# A helical minibinder against a Thermococcus helix-turn-helix protein

The binder covered a largely hydrophobic patch on the target's C-terminal helices and reached across to neighbouring strands and loops. The target was a helix-turn-helix type 11 domain-containing protein from Thermococcus, possibly just one domain of it. None of these binders was made or assayed, so every structure and outcome is a prediction.

Target sequence: MKLLHVSCESASVEDCINDFKRKLKEVLSPSSCYIKSAELNLTFGAFMHLSAVLLTDASKPGGNVIVEYSTGRNREVAIRNVLEKINPYLSSVDVVAFRIGTYTTPVTRRTYAVGIVAYNSTPRKAGPFAEKPDRRTLLAHVLSLFDYNPKVLNISELARVFGVSRDTIYYDIQRILEEREKKE

Starting binder, 91 residues: SEEEYREVAREILRRLRELIRAALKKGSKKHAKELSGLALQIIRPAYAIMNNEVSEEEFSRLMSRIESLLARIKRIIAKAKDDDDDDDDDD

The binder met the target mainly through its first two helices. Each round applied substitutions to the incumbent, the best design up to that point.

## Round 1: S36P

S36P, in the binder's second helix, underperformed the starting design in silico. Ser36 had packed against target Phe146 and Leu153 and hydrogen-bonded to the backbone of Asn154. Proline kept the packing but lost the bond, and binder Lys33 came away from target Val152. With no hydroxyl or backbone NH, proline probably suited this backbone-binding site poorly.

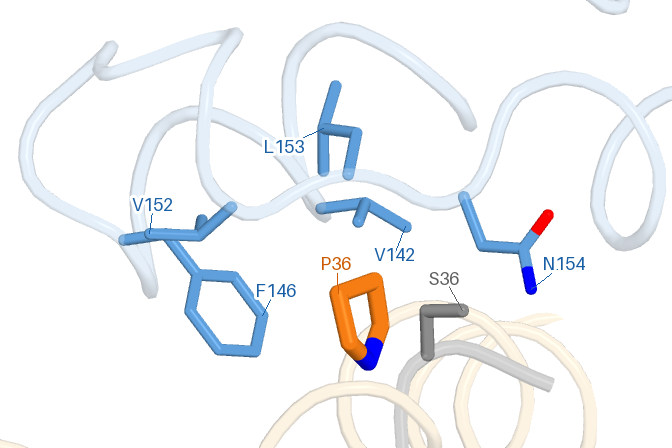
S36P beside target Phe146, Leu153 and Asn154, with the old side chain gray, the new one orange and target residues blue. In every panel, a dashed line is a polar contact in that particular model; the text follows the consensus of the predictions, so the two can differ.

## Round 2: E3L, I20W, S36T, N52V

Together, E3L, I20W, S36T and N52V underperformed badly in silico. The variant could not be placed reliably on the target. Binder Glu3 and Ser36 had made hydrogen bonds, Ile20 had rested on target Leu145 and Phe146, and the loop residue Asn52 had only grazed the surface. Tryptophan may have crowded position 20, but no substitution could be singled out.

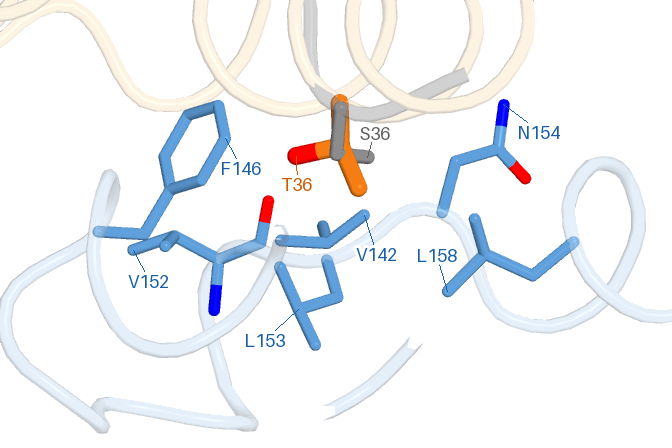
S36T, overlaid on the earlier pose, near target Phe146, Leu153 and Asn154.

## Round 3: R17K, Q41F, I43V, Y47F

The combination of R17K, Q41F, I43V and Y47F also underperformed by a wide margin in silico. The pose shifted, and binder positions 17, 41 and 47 lost their hydrogen bonds to target Ser144, Glu157 and His141, respectively. Val43 retained isoleucine's packing on target His141 and Val142. Stripping polar contacts from around the hydrophobic patch was a plausible cause.

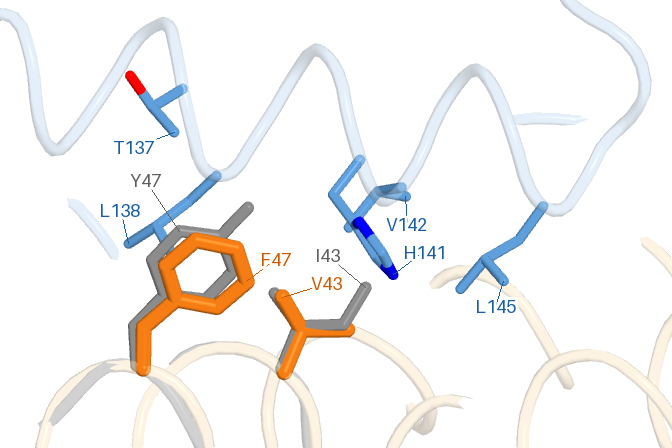
Y47F and I43V near target Leu138, His141 and Val142.

## Round 4: E3L, Y47N

With E3L and Y47N, the design heavily underperformed the incumbent in silico. No dependable pose emerged. Leucine could not reproduce binder Glu3's hydrogen bond to target Asn64. Asparagine was probably too small to replace binder Tyr47, whose ring had lain against target Pro133, Leu138 and His141. Either loss could have mattered.

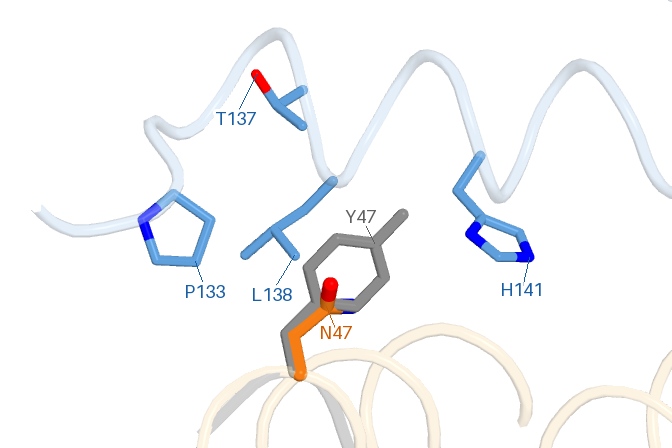
Y47N, overlaid on the earlier pose, near target Pro133, Leu138 and His141.

## Round 5: L40F

L40F performed about level with the incumbent in silico. Binder Leu40 had sat in the second helix against target Val142, Leu158, Val161 and Phe162. Phenylalanine kept these partners and reached Leu138 as well. However, the pose moved, with binder Ser36 gaining a hydrogen bond to target Val152 and binder Arg17 losing its bond to Ser144. Gains and losses apparently cancelled, and leucine stayed.

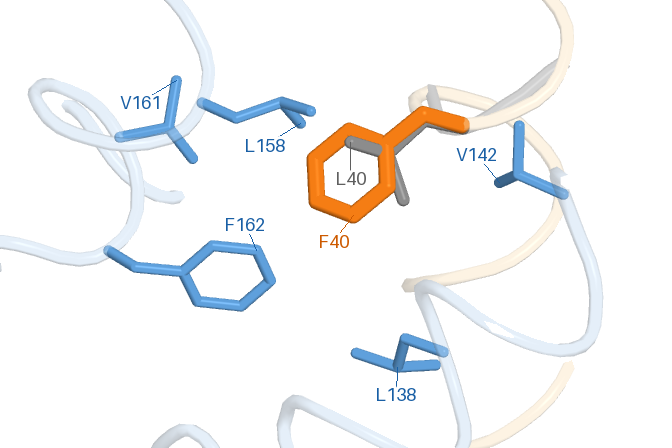
L40F among target Leu138, Val142, Leu158, Val161 and Phe162.

## Round 6: E2S

E2S outperformed the starting design in silico and became the incumbent. Glu2, at the beginning of the binder's first helix, had only brushed target Pro123, and serine made no consistent contact. The interface did not explain the gain.

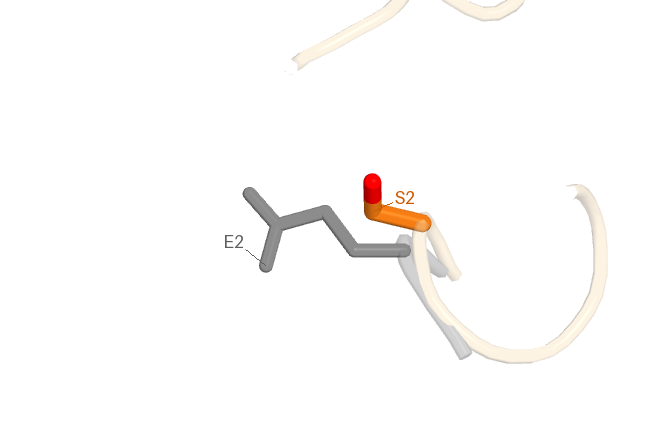
E2S, with no target residue close enough to be drawn.

## Round 7: R17V, R44F, N52W, E58L

Combining R17V, R44F, N52W and E58L gave a design that greatly underperformed in silico. Its placement was uncertain. Binder Arg17 had hydrogen-bonded to target Ser144, and binder Arg44 to the backbone of Val161, which neither replacement side chain could do. Binder Asn52 had been peripheral, while Glu58 in the third helix had touched target Phe129. Losing the arginines was one possible explanation.

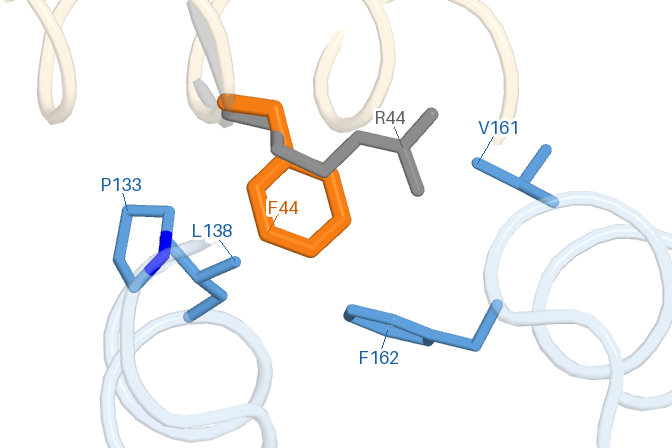
R44F, overlaid on the earlier pose, near target Leu138, Val161 and Phe162.

## Round 8: A39V, Y47F

A39V paired with Y47F underperformed sharply in silico. In the binder's second helix, Val39 packed on target Phe146, which alanine had scarcely reached. Phe47 preserved tyrosine's packing but lost the hydrogen bond to target His141, and binder Leu13 also left that histidine. The added packing apparently did not offset the disturbance around His141.

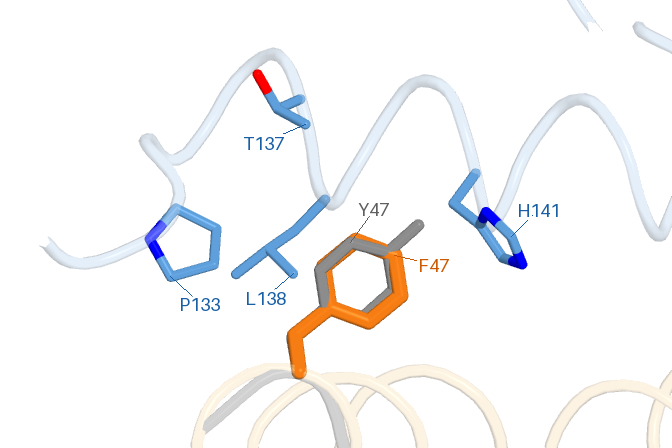
Y47F near target Pro133, Leu138 and His141.

## Round 9: R44T, Y47Q

The variant carrying R44T and Y47Q severely underperformed in silico. Its binding mode was unresolved. Binder Arg44 and Tyr47, a helical turn apart, had both covered target Leu138 while making hydrogen bonds. The replacements were polar, but probably lacked the reach and surface to do both jobs.

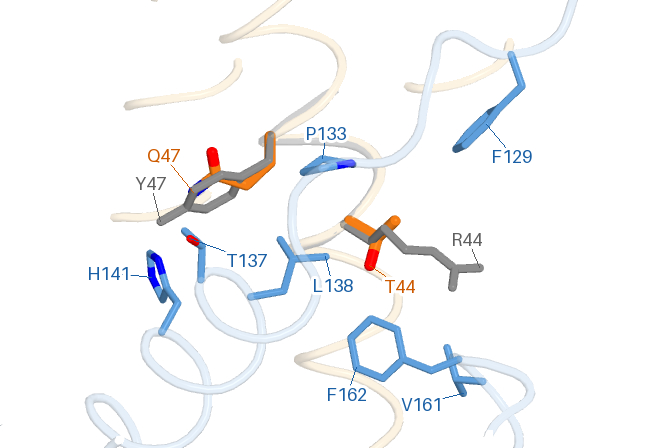
Y47Q and R44T, overlaid on the earlier pose, near target Leu138, His141 and Val161.

## Round 10: A32E, L40Q, E58K, L62P

A32E, L40Q, E58K and L62P jointly underperformed the incumbent by a long way in silico. No pose could be trusted. Polar side chains replaced binder Ala32, which had touched target Val152, and binder Leu40, at the hydrophobic centre. The binder's third helix took a charge reversal beside target Phe129 and a potentially disruptive proline away from the interface. Either packing or folding might have suffered.

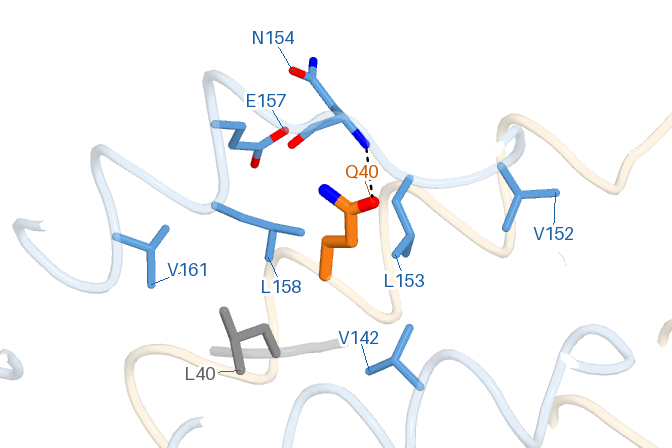
L40Q near target Val142, Leu158 and Val161.

## Round 11: I20M, A32L, K33W, I43V

In silico, I20M, A32L, K33W and I43V together outperformed the incumbent, and all were carried forward. Binder Met20 stayed on target Leu145 and Phe146, Leu32 on Val152, and Val43 on His141 and Val142. Binder Trp33 packed on target Asn154, giving up lysine's packing and backbone hydrogen bond with Val152.

Elsewhere, binder Glu7 gained a hydrogen bond to target Ser121 and binder Arg14 met Tyr89, although binder Arg21 lost its salt bridge to Asp147. A better hydrophobic fit may have helped, but the credit belonged to the set.

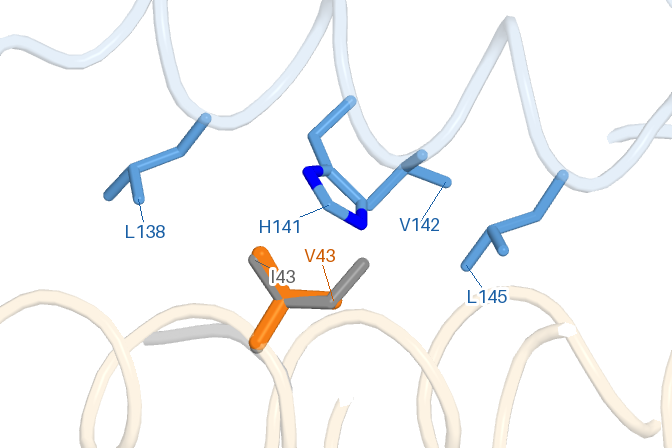
I43V near target His141, Val142 and Leu145.

## Round 12: L13Y, N51P

L13Y with N51P markedly underperformed the new incumbent in silico. The complex had no credible pose. Leu13, in the binder's first helix, had packed against target Tyr89 and His141, where tyrosine may have been too bulky. Proline at the end of the second helix removed the side chain with which binder Asn51 had hydrogen-bonded to target Ser91.

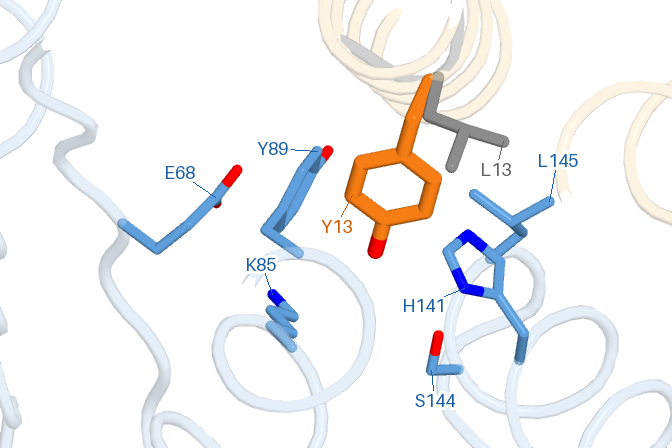
L13Y, overlaid on the earlier pose, near target Tyr89, His141 and Leu145.

## Round 13: Y47F

On its own, Y47F underperformed in silico. The binder's ring still touched target Leu138 and His141, but lost Pro133 and the hydrogen bond to His141. Contacts gained elsewhere, including binder Ser36 on target Phe146, did not compensate. Since only the hydroxyl had been removed, this round suggested that it mattered, in line with every earlier replacement of Tyr47.

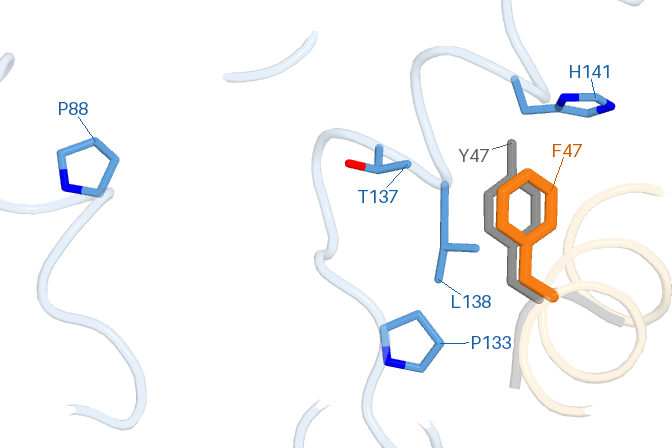
Y47F beside target Pro133, Leu138 and His141.

## Round 14: L40P, E53Y

The pair L40P and E53Y outperformed the incumbent in silico, and both were kept. Binder Pro40 retained leucine's partners, target Val142, Leu158, Val161 and Phe162. In the binder's loop, Glu53 had packed on target Ala126, whereas Tyr53 only skimmed Arg124.

Binder Trp33 gained a backbone hydrogen bond to target Val152, and binder Ser36 and Ala39 settled onto Phe146, though some other contacts lapsed. Proline often strains a helix, but here it may have reseated the helix while keeping the site nonpolar. Its effect was not separated from that of E53Y.

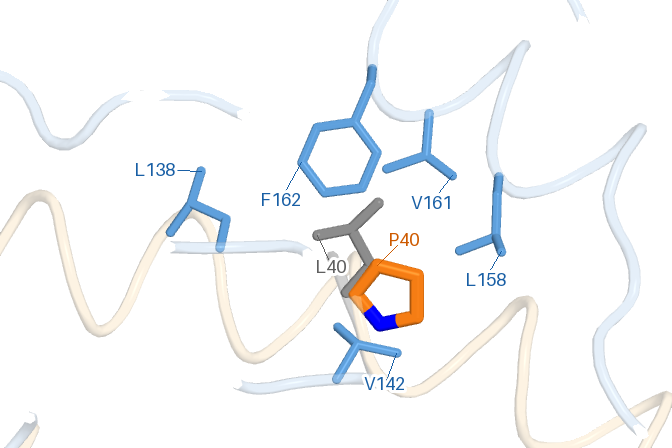
L40P among target Val142, Leu158, Val161 and Phe162.

## Round 15: L13Y

Applied alone, L13Y underperformed in silico. Binder Tyr13 made no lasting contact where leucine had packed on target Tyr89 and His141. The pose shifted, and binder Arg6 left target Thr122 and Arg124. The larger, more polar side chain probably did not fit leucine's space.

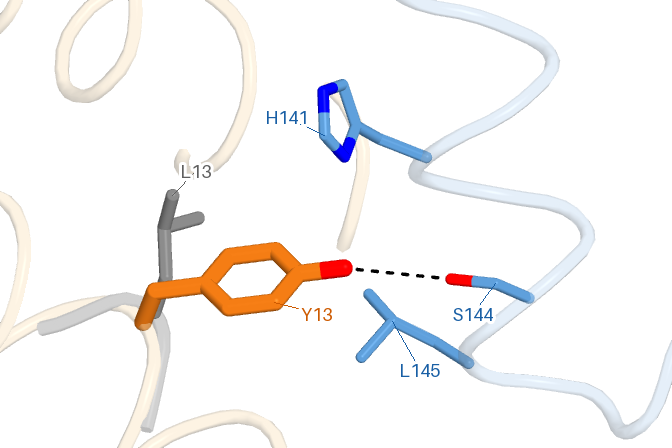
L13Y near target His141, Ser144 and Leu145.

## The resulting design

The best design came from round 14 and carried E2S, I20M, A32L, K33W, L40P, I43V and E53Y. It far outperformed the starting binder in silico, with a confidently predicted interface.

Final sequence: SSEEYREVAREILRRLRELMRAALKKGSKKHLWELSGLAPQIVRPAYAIMNNYVSEEEFSRLMSRIESLLARIKRIIAKAKDDDDDDDDDD

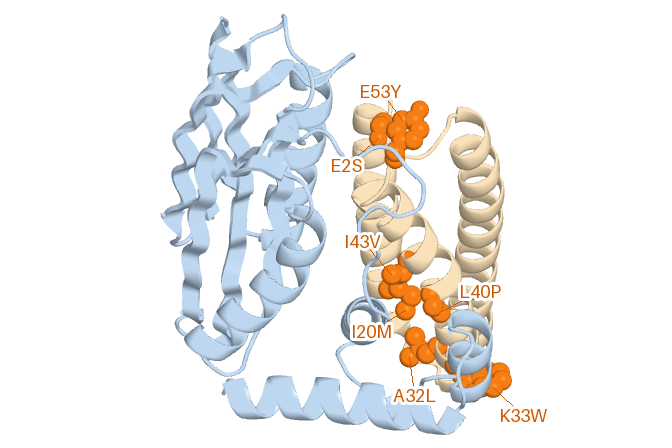
The final complex, with the target pale blue, the binder pale orange and side chains that differ from the start as orange spheres.

## What the predictions favored

The predictions favored a nonpolar binder face. Leu16, Met20, Leu24, Leu32, Leu35 and Ala39 covered target Leu145 and Phe146, and Val43 met His141 and Val142. Binder position 40, facing target Val142, Leu158, Val161 and Phe162, accommodated leucine, phenylalanine or, alongside E53Y, proline.

Single substitutions gave the firmest guidance on what to keep in the binder: Tyr47 for its ring and its hydrogen bond to target His141, Leu13 against Tyr89 and His141, and Ser36 for its bond to the Asn154 backbone. Binder Arg17 and Arg44 also appeared worth keeping for their hydrogen bonds, though they were only changed in combinations.

The predictions disfavored phenylalanine at binder position 47, tyrosine at 13 and proline at 36. More tentatively, they argued against a polar residue at 40 and against trading the hydrogen bonds around the patch for extra hydrophobic surface.